# Nanobody side chains against a Pseudomonadota response regulatory domain

The target is a response regulatory domain-containing protein from Pseudomonadota.

Target sequence: MVNETTRSDDDRPVILLVEDEALTIMDLGDVLEDGGYETVQCASAERALGILQTRTDIRGLITDVELSGKVNGFDLANAVSEARPTLPIVIVSGRAAPDPERIPAGARFISRPCTGEDILQQIQSLIPC

Starting nanobody, numbered sequentially along the chain: QVQLQESGGGLVQTGGSLRLSCKASGRTSAIDLMAWSRQAPGKQREFVASIWPDDGVSYYSGSVKGRFTVSRDNAKETVYLQMNDLKPEDSAVYYCAAVIILVGPGRLGPELYWGRGTQVTVSS

The two are predicted to dock like this:
């Protein structure tokens, strides 16, 4: 096979992961990276907003609902949806789905228990790579 | 409320180095994140690097990782961008940015402040 084209991992879509439990975020990051995505990881909604405000290359957001601090994943998802209406958002929670008003239009919601592969499938449908 | 002043730009040969500085003034204690972005003529502004002044956590774009280093001196309210192994494609106006993340009851609203920029030109 002749391959004049250099394949580069630098073209991988970048996904922001927000989860305050370190092993959980590392495991999810590994699954997404094996699936062809690059990840940026942080533990708080505040940090996620700063990252999104300064990085134009973020192509999607995955956030857990239960985050430490005063701002939860629903608050983050709604703020992001207002600022970037076309950015795909996946919200993950250990609770049953909340009132629909709490979920931004177009966002996907996944209840735990779920696997990293379940989350990857949602991202693949929103952001094909 | 926040004013940012970049300095340190200039003309340098391929393979050379420059150090940019960004001094913040005004409501500097409220700044959550400092960042560098750049814009070449005819292109969109792009992220270069950022740093969280409180713990030094830093992020880099793929195009500069390994060549550029962001750092801070909180006593001077200054962040730096050390640029090594410069290439012609690094030529751009470099902008400093500051982010203040407002957190209140039922809201989350970032404020973004930009400097005026400093030109970096890398010659062949």
């Amino acid at each position: 096979m002749v391959n004049e084209t250099t394949r580069s991992d630098d073209d991988r879509p970048v996904i922001l992961l927000v989860e305050d439990e370190a092993l959980t975020i590392m495991d999810l990051g590994d699954v997404l990276e094996d699936g062809g995505y690059e990840t940026v990881q942080c533990a708080s909604a505040e940090r996620a907003l700063g990252i999104l405000q300064t990085r134009t290359d973020i192509r999607g957001l995955i956030t857990d609902v239960e985050l430490s601090g005063k701002v939860n994943g629903f608050d983050l998802a709604n703020a992001v949806s207002e600022a970037r209406p076309t950015l795909p958002i996946v919200i993950v929670s250990g609770r049953a789905a909340p009132d629909p008003e709490r979920i931004p239009a177009g966002a996907r919601f996944i209840s735990r228990p779920c696997t990293g592969e379940d989350i990857l499938q949602q991202i693949q449908s929103l952001i094909p790579c | 409320q926040v004013q940012l002043q970049e300095s340190g730009g200039g003309l340098v040969q391929t393979g050379g180095s420059l150090r940019l500085s960004c001094k913040a003034s005004g409501r500097t204690s409220a700044i959550d994140l400092m960042a560098w972005s750049r814009q070449a003529p005819g292109k969109q502004r792009e992220f270069v690097a950022s740093i969280w002044p409180d713990d030094g956590v830093s992020y880099y774009s793929g195009s500069v990782k390994g060549r550029f280093t962001v750092s801070r001196d909180n006593a001077k309210e200054t962040v730096y961008l050390q640029m090594n192994d410069l290439k012609p494609e690094d030529s751009a106006v470099y902008y400093c940015a500051a982010v203040i993340i407002l957190v209140g009851p039922g809201r989350l609203g970032p404020e973004l402040y930009w400097g005026r920029g400093t030109q970096v030109t890398v010659s062949s």

All structures and binding effects described here come from a structure prediction model, and none from a laboratory test.

## Around the three CDR loops

The first mutant, I101M in CDR3, badly underperforms the starting design in silico. The binder's I101 rests against target E46, whereas with methionine the complex has no reliable pose. Methionine is also hydrophobic, but longer and more flexible, so the site may depend on isoleucine's compact, branched shape. The starting design remains the template, the best design so far, on which each mutant is built.

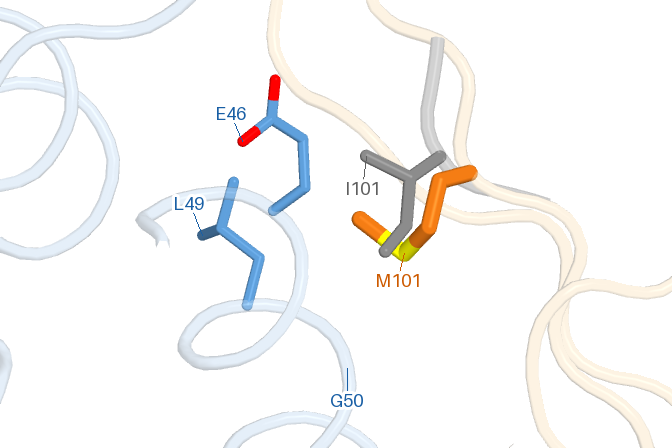
I101M beside target E46, L49 and G50, with the old side chain gray, the new one orange and target residues blue. The close-ups each come from a single predicted structure, whose polar contacts are dashed; a bond that most other predictions lack is treated as absent in the text.

V103L, also in CDR3, ranks worse. The original valine sits against V71 in a target loop, and the leucine mutant cannot be placed with confidence. An extra carbon and a shifted branch point may be more than this spot accommodates.

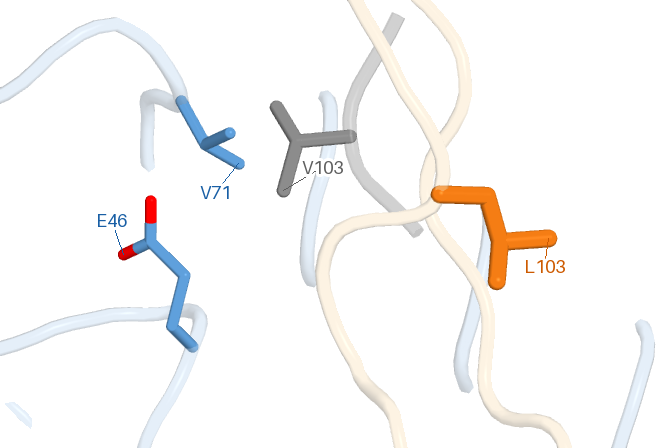
V103L laid onto the template's pose, with target E46 and V71.

D55Y in CDR2 is predicted to be severely damaging. The binder's D55 forms a salt bridge with target R47, and with tyrosine no dependable pose emerges. Aromatic rings can stack against arginine, but here that seems a poor substitute for a small, negatively charged partner.

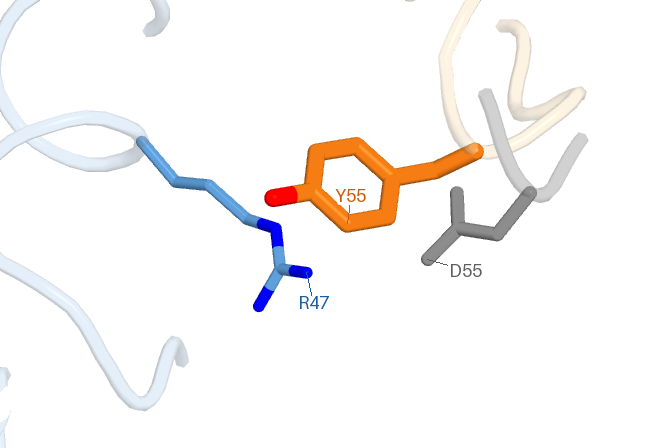
D55Y next to target R47.

With I101S, the modelled interface deteriorates sharply. Serine is small and polar, offering little of the surface that isoleucine lays against target E46, and the binder's placement becomes uncertain. Taken with methionine, this suggests that the position needs both hydrophobic bulk and a particular shape.

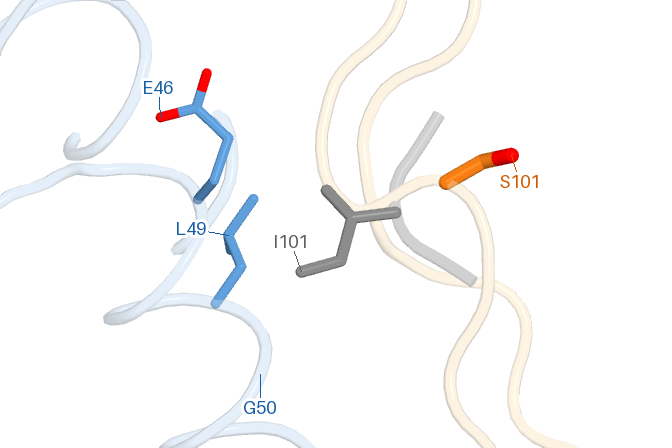
I101S laid onto the template's pose, with target E46, L49 and G50.

L33I in CDR1 ranks far worse. The leucine lies over target G50, where the absence of a side chain lets a partner come close to the helix. The isoleucine mutant has no trustworthy pose. Since the two residues are isomers, the likely issue is geometry: branching next to the backbone may spoil that close approach.

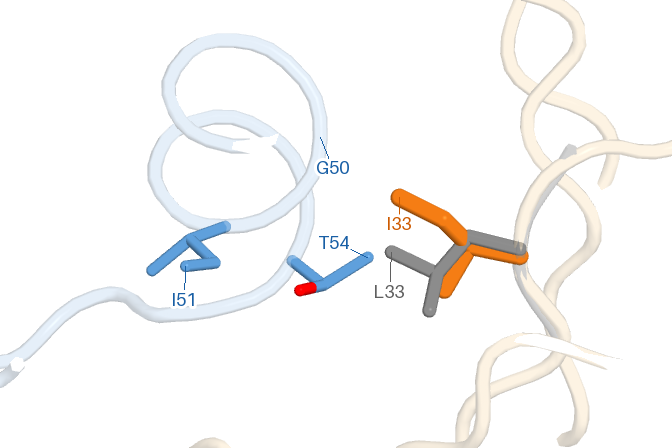
L33I near target G50, I51 and T54.

## CDR2 where the target's strand meets its helix

Y59L outperforms the template in silico and takes its place. Tyrosine and leucine both contact V40 on a target strand and I51 on the helix, so the partners alone do not explain the gain. Plausibly, a smaller aliphatic side chain nestles against these branched hydrophobic residues more easily than a broad ring does.

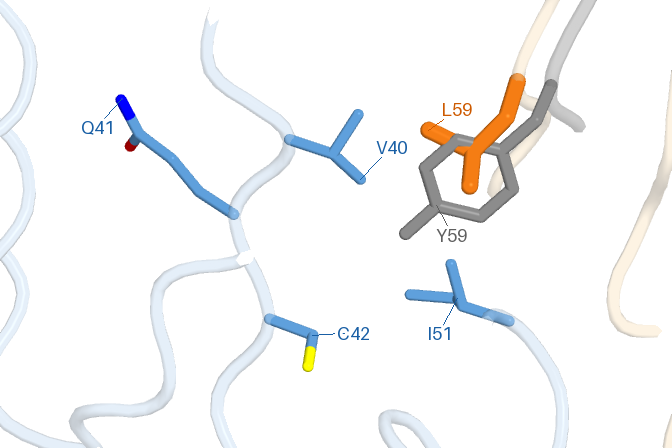
Y59L with target V40, Q41, C42 and I51.

On this new template, L59K is predicted to be very damaging. Leucine's packing against target V40 and I51 gives way to a complex with no settled arrangement. Lysine brings a charge to a greasy patch, and the cost of shedding its surrounding water could account for the result. Leucine stays.

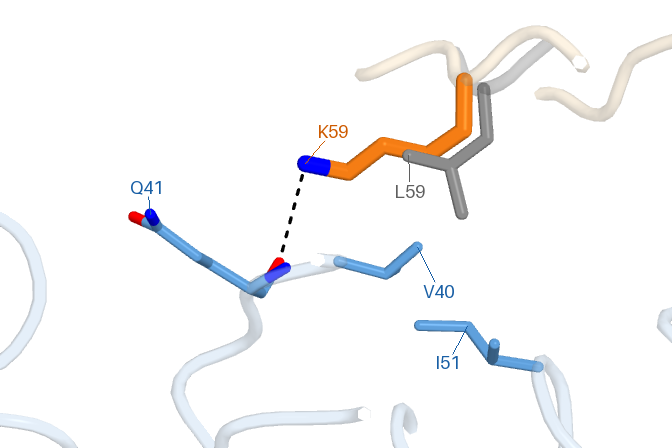
L59K with target V40, Q41 and I51.

## CDR3 and CDR2 along the target helix

L108V in CDR3 underperforms in silico. The binder's leucine reaches target L49, V71 and A79, while valine keeps L49 and V71 but loses A79. Both are hydrophobic, so the shorter reach is the probable cause.

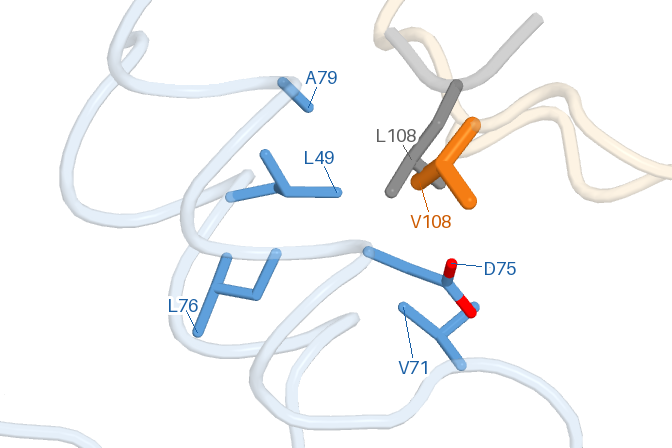
L108V among target L49, V71, D75, L76 and A79.

The modelled interface also deteriorates with L108P. Proline makes no lasting contact with the target, giving up L49, V71 and A79. Elsewhere, the binder's I101 trades target L49 for G50, and framework residue F47 loses target T54. Proline probably lacks the necessary reach, and its constrained backbone may also shift the loop.

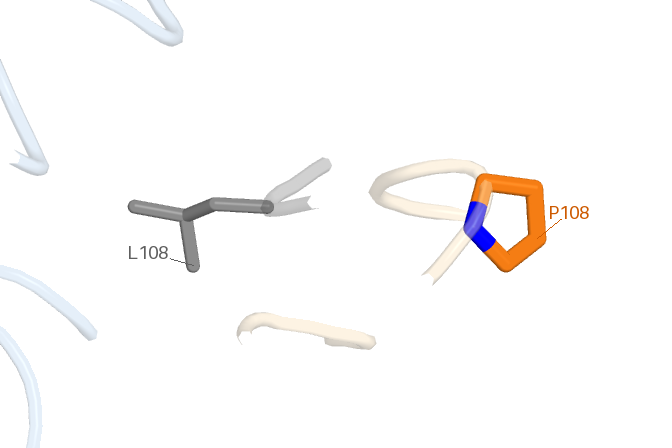
L108P, with the old binder laid onto the new pose and no target residue near enough to draw.

D55W ranks far below the template. As with tyrosine, the salt bridge to target R47 is given up and the model finds no convincing pose. A still larger ring apparently cannot make up for the missing carboxylate, although these mutants cannot separate lost charge from added bulk.

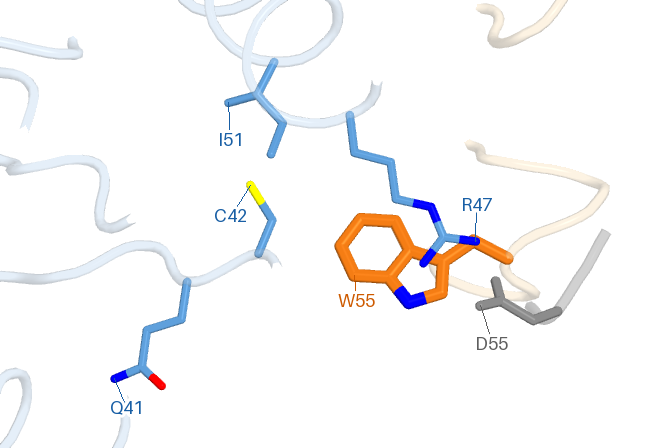
D55W near target Q41, C42, R47 and I51.

I101M, now on the Y59L template, again underperforms heavily in silico. Here the binder's isoleucine touches target L49 as well as E46, and methionine once more leaves the placement unresolved. The preference for isoleucine thus holds with either tyrosine or leucine at binder position 59.

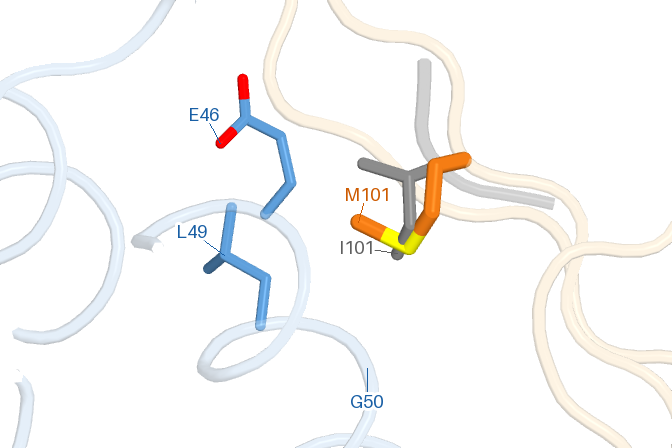
I101M on the Y59L template, with target E46, L49 and G50.

## CDR2 around target R47 and I51

W52F is predicted to be advantageous, and the template becomes Y59L/W52F. In the preceding template, tryptophan lies against target R47. Phenylalanine keeps that contact and adds target I51. The smaller ring may settle closer to the hydrophobic patch while still giving the arginine an aromatic surface.

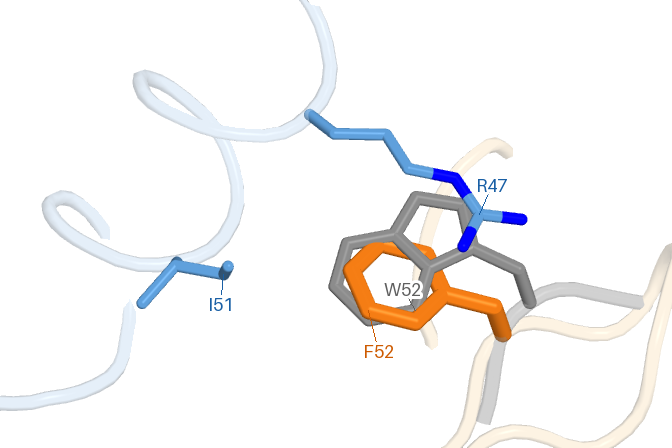
W52F with target R47 and I51.

L59F ranks worse than this template. Phenylalanine meets target V40 and I51 just as leucine does, so no lost partner accounts for the drop. Leucine has now outranked both aromatic residues, which suggests that ring shape, more than tyrosine's hydroxyl, is the drawback.

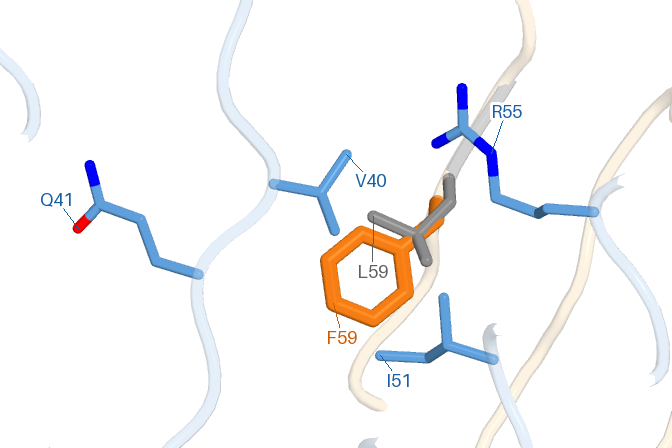
L59F with target V40, Q41, I51 and R55.

With D55N, the modelled interface deteriorates. The salt bridge to target R47 dwindles to a glancing contact. The binder's S63 gains a backbone hydrogen bond to target D10, while its L112 loses its packing on target Q53. Asparagine is nearly the same size as aspartate but neutral, so charge itself appears to matter. The steeper falls with tyrosine and tryptophan may reflect an added penalty for bulk.

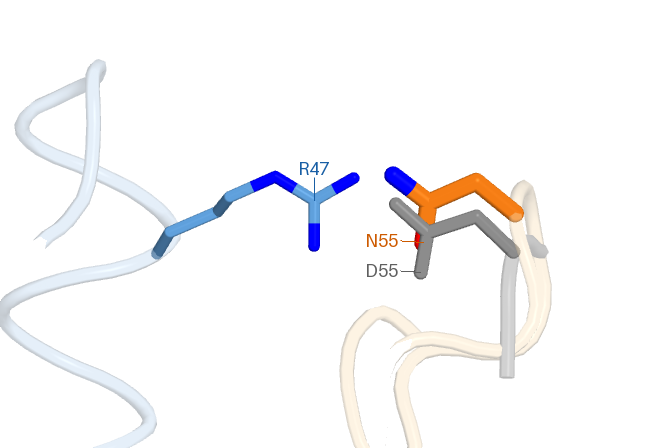
D55N next to target R47.

## CDR3 and CDR2 at the edges of the interface

The modelled interface improves with P110F in CDR3, which joins Y59L and W52F in the template. Proline contacts target Q53, whereas phenylalanine extends across both Q53 and L49. The binder's L108 also picks up target E46, while its V99 and L112 lose their packing on Q53. Covering more of the hydrophobic L49 probably outweighs those losses, though releasing proline's backbone constraint could contribute.

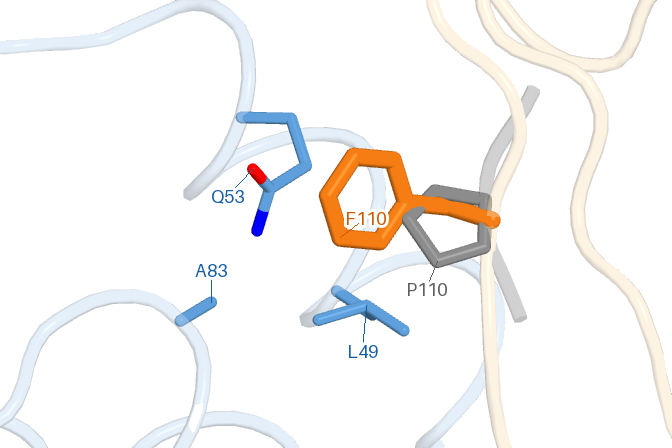
P110F with target L49, Q53 and A83.

G106H in CDR3 is predicted to be tolerated, with no clear gain, and is not carried forward. Glycine only grazes target K70, V71 and D75, and histidine merely brushes D75. There seems to be room for a larger residue here, but little for histidine to engage.

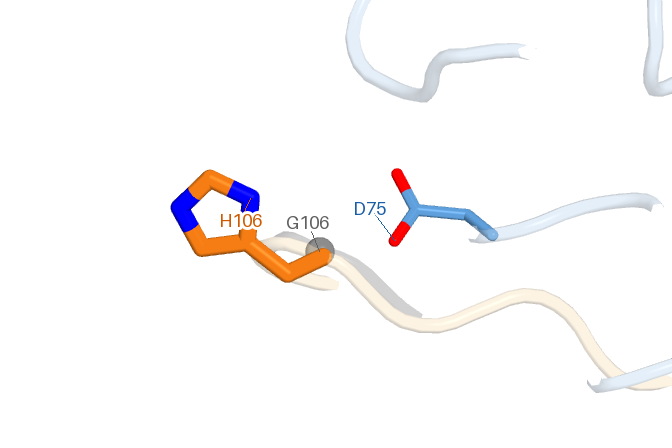
G106H beside target D75.

V57D in CDR2 ranks about level with the template, so valine is retained. The valine hardly reaches target R47, while aspartate forms a salt bridge with it. The binder's D54 and D55 already pair with that arginine, so another carboxylate may add too little to offset desolvation and repulsion among neighbouring acids.

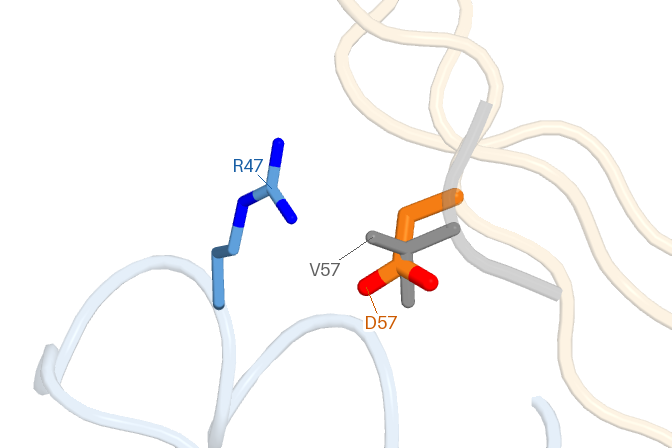
V57D next to target R47.

L112P in CDR3 ranks far worse. Leucine only skims target Q53 in this template, and proline has no persistent target contact. So small a loss does not explain so large a drop. Proline removes a backbone NH and restricts the chain, which may disturb how CDR3 presents its other side chains.

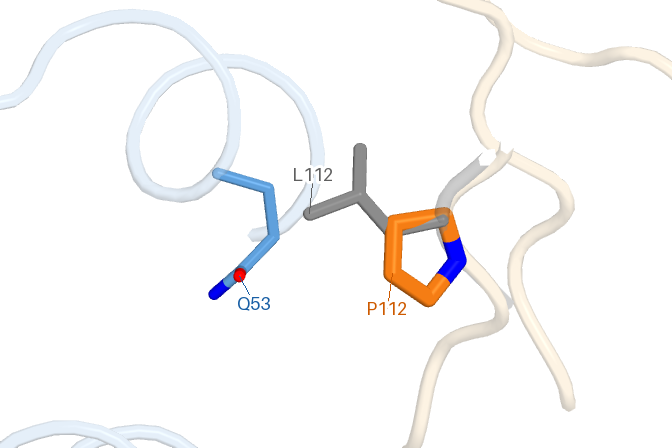
L112P near target Q53.

## The interface as a whole

The best design overall is Y59L/W52F/P110F. It ranks far better than the starting nanobody in silico, and its interface is predicted with confidence.

Final sequence: QVQLQESGGGLVQTGGSLRLSCKASGRTSAIDLMAWSRQAPGKQREFVASIFPDDGVSLYSGSVKGRFTVSRDNAKETVYLQMNDLKPEDSAVYYCAAVIILVGPGRLGFELYWGRGTQVTVSS

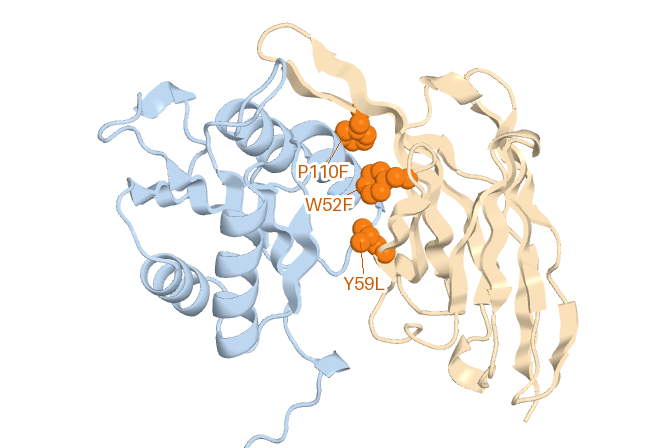
The whole final complex, with the target pale blue, the binder pale orange and the side chains changed from the start as orange spheres.

The predictions favor a binder that covers the target helix from A45 to T54 with well-fitted hydrophobic side chains and supplies negative charge to target R47. The binder's D54 and D55 provide that charge, and every replacement tried for D55 ranks worse. Beside them, phenylalanine is preferred over tryptophan at binder position 52, where it spans target R47 and I51. Leucine is the favored residue at position 59, against target V40 and I51.

Around target L49, the modelled interface relies on CDR3. It favors the branched I101 against target E46 and L49, the small V103 against E46 and K70, and the aromatic F110 across L49 and Q53. Position 108 appears to need leucine's length, which in the final design reaches target A45, E46, L49, V71 and L76. Further along the helix, the binder's L33 covers target G50 and T54. Its A35 meets T54 and its F47 meets T54 and R55, although these two, like D54, are never varied.

The predictions argue against neutral or bulky residues at binder position 55, lysine or aromatic rings at 59, and proline at 108 or 112. They also discourage treating similar hydrophobic residues as interchangeable, since such changes at 33, 101, 103 and 108 all rank worse. An extra acid at 57 or a histidine at 106 brings no clear predicted benefit. What the models reward is a closer hydrophobic fit around target V40, L49 and I51, with the existing salt bridges to target R47 intact.